# Mutating a minibinder against a Desulfosarcina cofactor biosynthesis protein

The target is a dinitrogenase iron-molybdenum cofactor biosynthesis domain-containing protein from Desulfosarcina: MTKIAIPTFRKRVSPVFDTCKHMLVINCKNGSEVGRESIFLDNMTLNERCRIIENLGVTVIICGGISEAFGKILKCVKIELTNGIAGEVEDVLSAYLDGCLDTPKFYMPGFNPNGERK

The starting binder has 71 residues: NNIDYMKVKLKSDEFGKLEKILASVLGGAYLQVFASFDLEEPGTYRAKVKNYEVTIKVDKDGDMEVEIKKL

A model of the two together, with the target as the first chain:
Amino acid sequence: MTKIAIPTFRKRVSPVFDTCKHMLVINCKNGSEVGRESIFLDNMTLNERCRIIENLGVTVIICGGISEAFGKILKCVKIELTNGIAGEVEDVLSAYLDGCLDTPKFYMPGFNPNGERK
Amino acid sequence: NNIDYMKVKLKSDEFGKLEKILASVLGGAYLQVFASFDLEEPGTYRAKVKNYEVTIKVDKDGDMEVEIKKL
Repeated sequence: MTKIAIPTFRKRVSPVFDTCKHMLVINCKNGSEVGRESIFLDNMTLNERCRIIENLGVTVIICGGISEAFGKILKCVKIELTNGIAGEVEDVLSAYLDGCLDTPKFYMPGFNPNGERK
Repeated sequence: NNIDYMKVKLKSDEFGKLEKILASVLGGAYLQVFASFDLEEPGTYRAKVKNYEVTIKVDKDGDMEVEIKKL
């Protein structure tokens, strides 16, 4: 069982994780979604966000922008973090489950996975 | 982009277009807009980002009016 968390805004991956109000958690078994729940994050500190993620048993995060500070906090838990993602949540999730997420179609504006940034 | 002024209206389902517009004008600094503005709530949000003043008005339906002025 894999639990995937995606910060969201208006059916899209949220541009910024640190301050987003909504996060979708998807339960997956054998590469297929078997359930989901919506988490409301309003007014939570970065440490509180990390605790919620840990308590939910999340092992994968797919997000847009994330601060260095929050990235360091999340390193304290066993999570596979994929950042720099933009797009419709359902398209992003589907691409992840199909093993096809790593494509320019889903890059945030200005994102360069090879370490080059504009 | 090097613009002096722009104003654009976006429907509530055009958030991806908002992301692209802000990134094209502000570069990586566009994330400051989403970190600072509570765009899920109706309101008028204004901030200085790089050498621009960015104003985003969000109405009760979630439609947006984006105004960017070079300072």

The site is mostly loops. The target presents nonpolar Phe9, Val13, Pro15, Val16, Ala86, Met108 and Pro109, basic Arg10, Arg12 and Lys21, polar Thr19 and, on a strand, His22. Every structure and outcome here is computed rather than measured. All mutations are in the binder, and each trial is compared with the incumbent, the best design up to that point.

## Trial 1

Phe15His+Glu19Leu+Leu31Gln+Phe34Ser alters two helices. All four original residues touch target Pro15. Phe15 also meets target Phe9 and Arg12, Glu19 pairs with Arg12, and Leu31 reaches target Val16 and Met108.

The variant is predicted to be far less able to bind, and it has no reliable pose. Losing three hydrophobic side chains and a salt bridge probably dismantles the interface, though the effects cannot be separated.

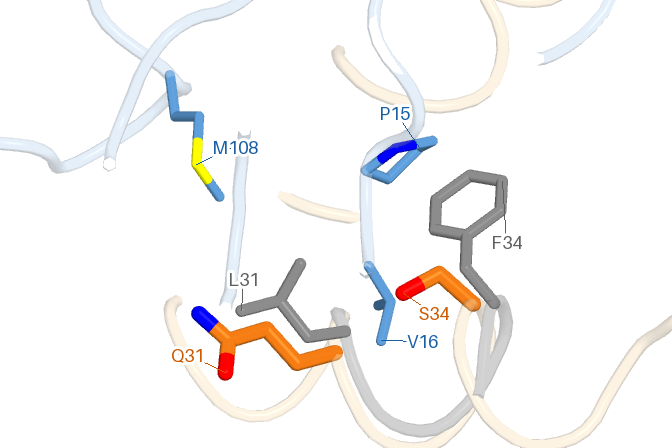
Leu31Gln and Phe34Ser, laid onto the earlier pose near target Pro15, Val16 and Met108, with old side chains gray, new ones orange and target residues blue. Dashes in these pictures mark polar contacts in a single prediction; the description keeps to bonds found in a majority of the models.

## Trial 2

Phe34Met replaces a ring on helix 2 that rests against target Pro15.

This is likely a setback. Methionine still touches the proline, but binder Glu19 loses target Pro15 and binder Leu31 loses target Val16. Aromatic rings stack well on proline, and a flexible chain may brace the neighboring contacts less well.

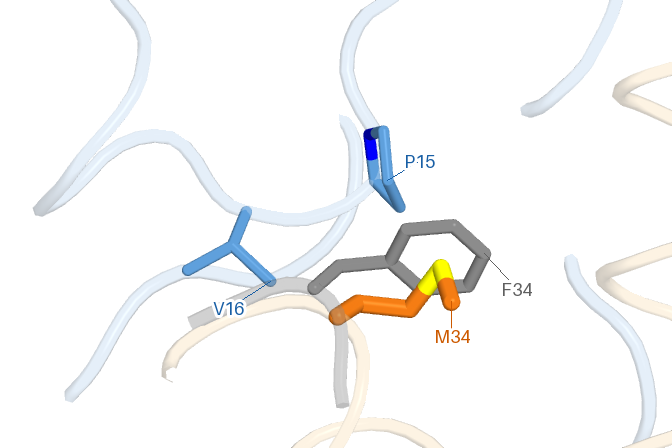
Phe34Met with target Pro15 and Val16.

## Trial 3

Phe15Met makes the same exchange on helix 1, where the ring contacts target Phe9, Arg12 and Pro15.

The modeled complex is stabilized, and this variant becomes the incumbent. Met15 lies against target Phe9 and Arg10, while binder Phe34 gains a contact with Phe9. The slimmer side chain may leave room for those two rings to meet.

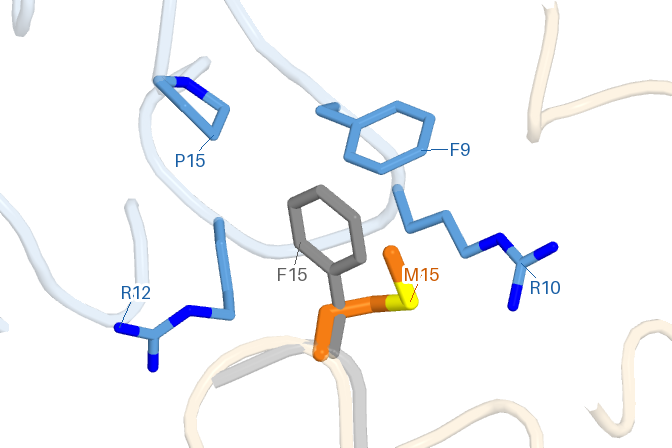
Phe15Met with target Phe9, Arg10, Arg12 and Pro15.

## Trial 4

Glu19Lys+Tyr30Thr+Asp38Ser+Glu41Met changes three acids and a tyrosine. Glu19 pairs with target Arg12 and touches Pro15, loop residues Asp38 and Glu41 pair with target Lys21, and Tyr30 grazes target Met108 and Pro109.

Grafting these onto the incumbent greatly loosens its predicted grip, leaving no dependable pose. Electrostatics is a plausible cause, since three salt bridges are removed and a lysine is placed opposite an arginine.

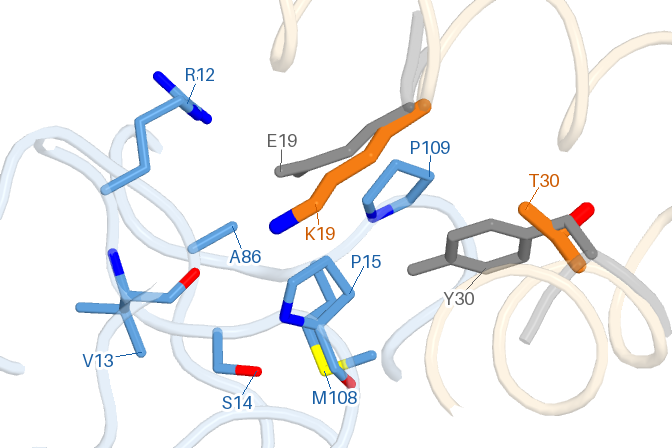
Glu19Lys and Tyr30Thr, laid onto the earlier pose near target Arg12, Pro15, Met108 and Pro109.

## Trial 5

In Ser36Asp+Lys48Arg+Gly62Glu, only Gly62, on strand 4, starts with a steady contact: a backbone hydrogen bond to target Arg10.

Predicted binding is up, and all three mutations carry forward. Glu62 keeps that bond and adds packing and a salt bridge with Arg10, although binder Ser12 and Glu40 lose their hydrogen bonds to it. Asp36 and Arg48 stay off the target. The new charge pair is an attractive explanation, but this trial does not isolate it.

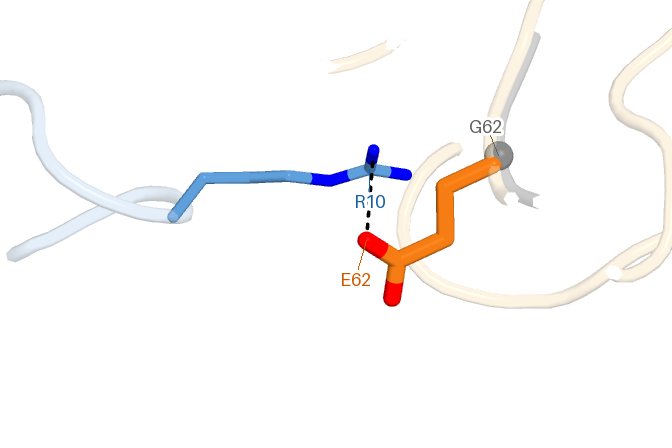
Gly62Glu with target Arg10.

## Trial 6

Lys11Ser shortens a loop residue that has no steady target contact.

The variant is thought to be about as able to bind, and the incumbent stays. Serine makes no contact either, so this position seems to matter little to the interface.

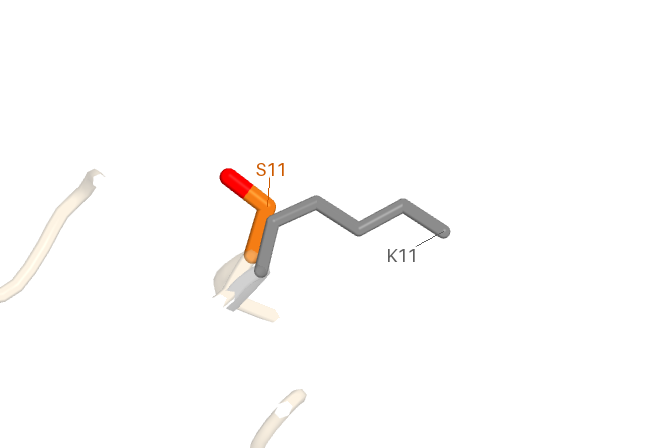
Lys11Ser, with no target residue close enough to draw.

## Trial 7

Phe34Glu+Asp38Ser+Glu62Tyr touches three parts of the interface. Phe34 sits against target Phe9 and Pro15, Asp38 pairs with target Lys21, and Glu62 holds target Arg10.

This is likely a major setback, and the binder cannot be placed with confidence. Two salt bridges disappear while a carboxylate faces a nonpolar patch, and any of these changes could contribute.

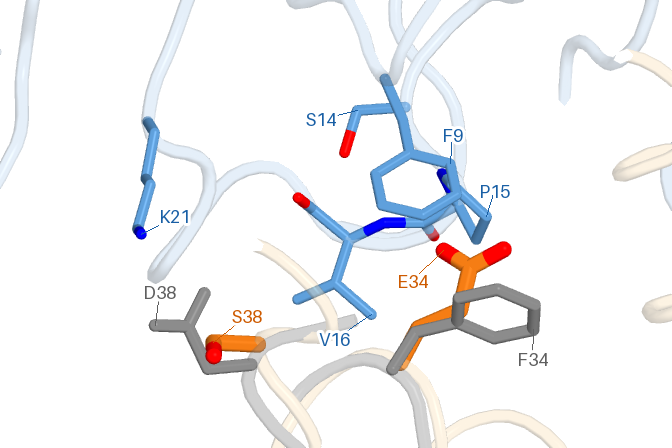
Phe34Glu and Asp38Ser, laid onto the earlier pose near target Phe9, Pro15, Val16 and Lys21.

## Trial 8

Phe34Lys alone replaces the ring that contacts target Phe9 and Pro15.

The modeled complex is strongly destabilized, with no trustworthy pose. Here one mutation is enough. Lysine probably loses the ring's packing and pays to bury a charge on an already basic surface. With the milder loss from methionine, this suggests that position 34 needs hydrophobicity and prefers a ring.

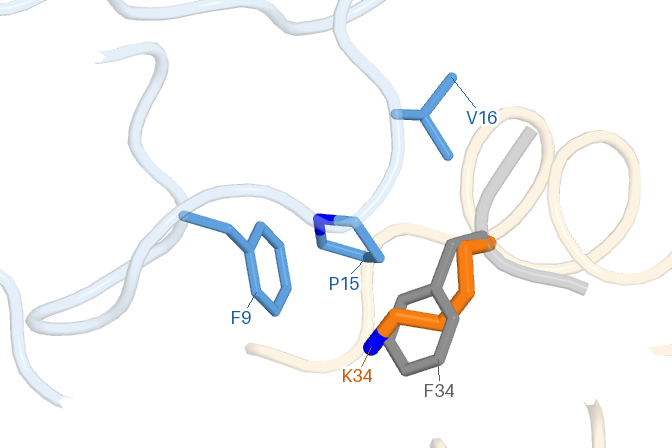
Phe34Lys with target Phe9, Pro15 and Val16.

## Trial 9

Met15Trp+Leu31Trp+Asp38Glu enlarges three side chains. Met15 touches target Phe9 and Arg10, Leu31 covers target Pro15, Val16 and Met108, and Asp38 pairs with target Lys21.

Together they loosen the predicted grip considerably. Trp15 resumes the original phenylalanine's contacts, while Trp31 leaves Pro15 and reaches target Gly65 and Ile66. Glu38 hydrogen-bonds to the backbone of Lys21 instead of forming a salt bridge. Despite some other new contacts, binder Glu19, Ala35 and Leu39 lose their packing, suggesting that the added bulk shifts the binder out of register.

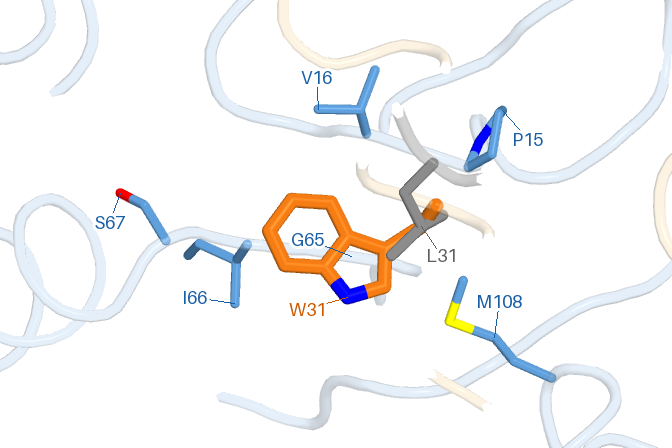
Leu31Trp with target Pro15, Val16, Gly65, Ile66, Ser67 and Met108.

## Trial 10

Tyr45Asn changes a strand 2 residue with no lasting target contact.

Predicted binding is flat, so the incumbent stands. Asn45 also stays clear of the target. Binder Ser12 regains its backbone hydrogen bond to target Arg10 and binder Glu41 loses its salt bridge to target Lys21, changes that may offset each other or simply matter little.

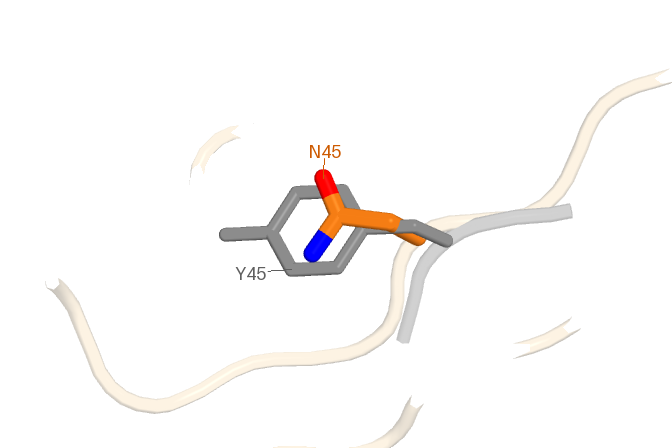
Tyr45Asn, with no target residue close enough to draw.

## Trial 11

Tyr30Trp+Phe34Arg+Ala35Gly+Lys50Arg falls mostly on helix 2. Tyr30 touches target Pro109, Phe34 target Phe9 and Pro15, and Ala35 target Val16. Lys50 is in a loop and makes no steady contact.

The variant is expected to be much less able to bind, and its pose is uncertain. Arginine at 34 could well repeat the problem seen with lysine, while glycine removes a methyl contact and may weaken the helix.

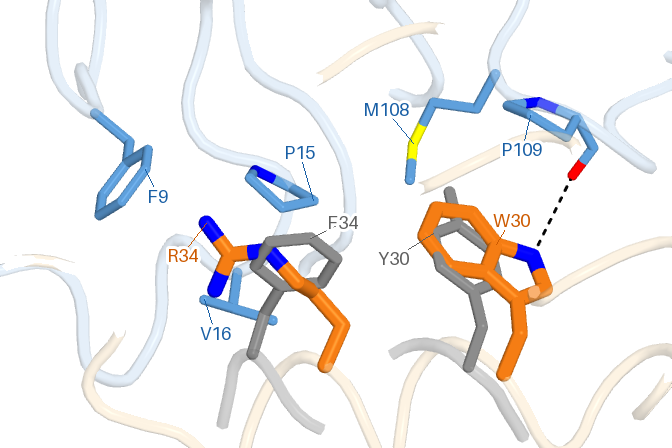
Phe34Arg and Tyr30Trp with target Phe9, Pro15, Val16, Met108 and Pro109.

## Trial 12

Glu62Val replaces the residue that engages target Arg10 through packing, a backbone hydrogen bond and a salt bridge.

It is likely a step backward. Val62 retains only the packing, and binder Glu41 also loses its pairing with target Lys21. Nonpolar contact alone seems a poor substitute for polar interactions with this arginine.

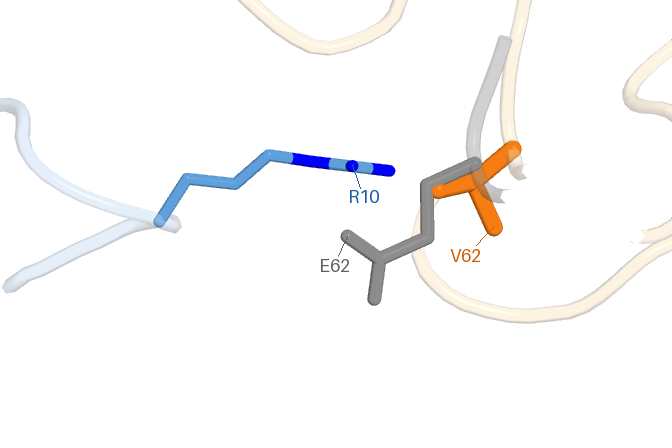
Glu62Val with target Arg10.

## Trial 13

Tyr30Trp+Glu40Phe+Glu41Gln enlarges a ring and removes two loop acids. Tyr30 contacts target Pro109, Glu40 lies against target Phe9, and Glu41 pairs with target Lys21.

In the model, the complex is greatly destabilized. Trp30 packs against target Pro15 and Met108 and hydrogen-bonds to the Pro109 backbone, while Phe40 meets target Phe9, Arg10 and His22. However, Gln41 makes no steady contact, binder Asp38 also loses Lys21, and binder Glu19 and Ala35 lose packing. The new contacts apparently cannot repay the disturbed fit and lost charge pairs.

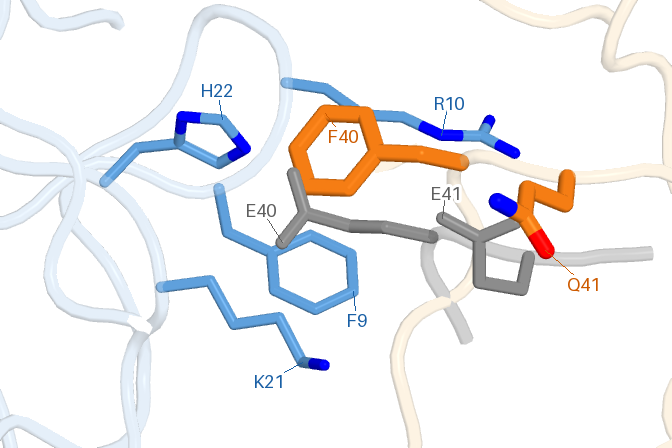
Glu40Phe and Glu41Gln with target Phe9, Arg10, Lys21 and His22.

## Trial 14

Lys11Ser+Ser24Arg+Tyr45Asn+Ala47Lys combines two earlier mutations with new ones on helix 1 and strand 2. None of the original residues steadily touches the target.

Grafting this set onto the incumbent improves its predicted grip, and all four are kept. The replacements make no steady contacts either, and binder Glu41 loses its salt bridge to target Lys21, so contacts do not explain the gain. Lys11Ser and Tyr45Asn are each about neutral alone, which points to the other two or to the combination.

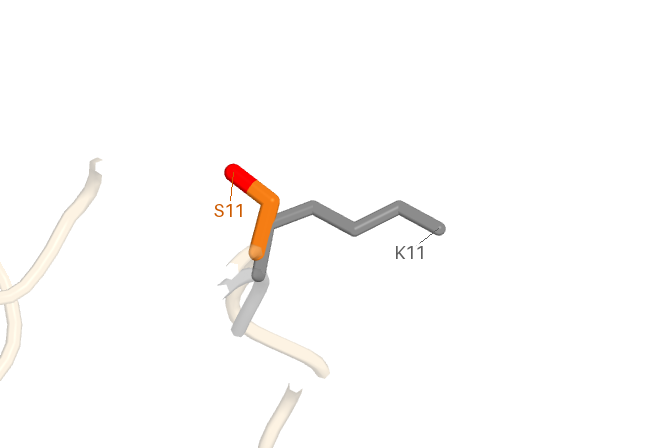
Lys11Ser, with no target residue close enough to draw.

## Trial 15

Phe34Glu+Leu39Arg+Glu40Arg+Met64Leu changes four residues around target Phe9. Phe34, Leu39 and Glu40 pack against it, and Met64 brushes both it and target Arg10. Phe34 also touches target Pro15, and Leu39 has a backbone hydrogen bond to Arg10.

Predicted binding is sharply down, with no credible pose. A charge at 34 is again suspect, and two arginines near target Arg10 may add repulsion.

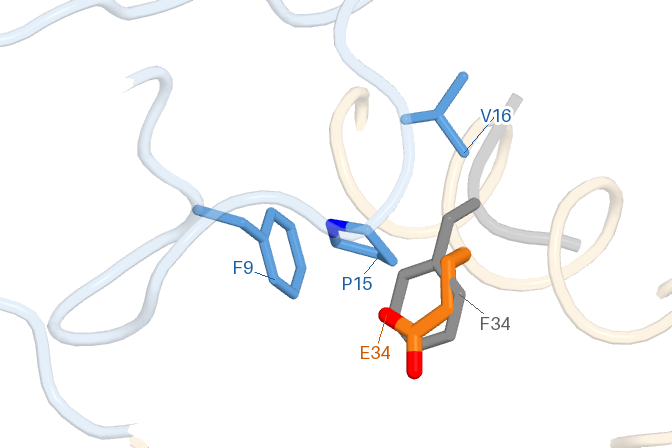
Phe34Glu with target Phe9, Pro15 and Val16.

## Trial 16

Ala23Ile+Ala35Arg+Val58Gly+Glu62Asp enlarges two helical residues and shortens two strand residues. Ala23 touches target Pro109 and Ala35 target Val16. Val58 skims target Arg10, which Glu62 now holds through packing and a backbone hydrogen bond.

The variant is thought to be less able to bind and is set aside. Ile23 keeps Pro109, and Asp62 keeps both interactions with Arg10 and forms a salt bridge. But Arg35 only grazes target Val16 and Thr19, Gly58 has no contact, and binder Tyr30 and Leu31 lose target Pro109 and Met108, respectively. The larger side chains may displace helix 2, or glycine may weaken its strand.

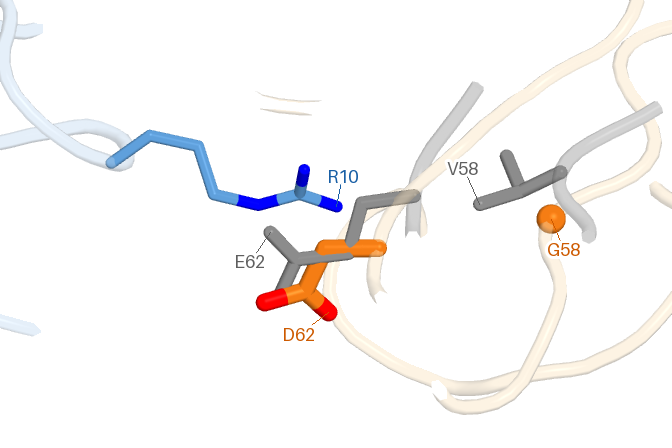
Glu62Asp and Val58Gly with target Arg10.

## The final design and what the target wants

The best design is the incumbent from trial 14: NNIDYMKVKLSSDEMGKLEKILARVLGGAYLQVFADFDLEEPGTNRKRVKNYEVTIKVDKDEDMEVEIKKL

It carries Lys11Ser+Phe15Met+Ser24Arg+Ser36Asp+Tyr45Asn+Ala47Lys+Lys48Arg+Gly62Glu. It is predicted to bind far better than the starting design, and its interface is modeled with confidence.

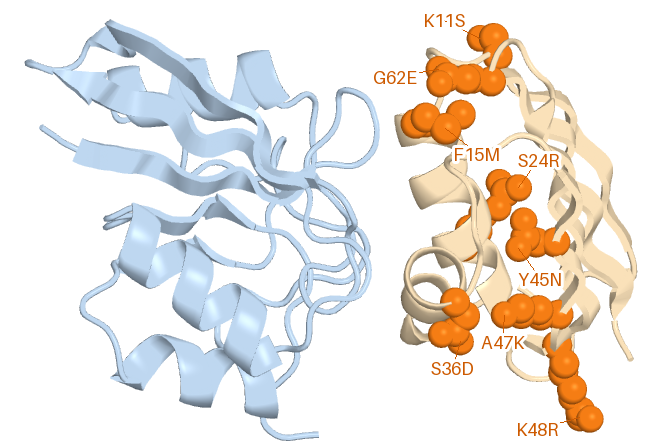
The final complex, with the target pale blue, the binder pale orange and the side chains that differ from the start shown as orange spheres.

The predictions favor a closely fitted hydrophobic center. The best evidence is for binder Phe34 against target Phe9 and Pro15, and for methionine rather than phenylalanine at binder position 15. Binder Leu31 covers target Pro15, Val16 and Met108, Ala35 meets Val16, Ala23 and Tyr30 meet Pro109, and Leu39 and Glu40 lie against Phe9. These supporting positions are changed only in groups, so their individual needs are less certain.

Around that center, the predictions favor acids facing the target's basic residues: binder Glu19 at Arg12, Asp38 at Lys21 and Glu62 at Arg10. Glu62 is preferred over valine, although the final model retains its packing and backbone hydrogen bond without the salt bridge. Binder Leu39 adds another backbone bond to Arg10, while the salt bridge from binder Glu41 appears dispensable.

The predictions argue against a charge at binder position 34 and against stripping several interface acids at once. Every variant with tryptophan at 15, 30 or 31 also fares much worse, though always alongside other mutations. On this surface, preserving the existing fit appears to count for more than adding bulk.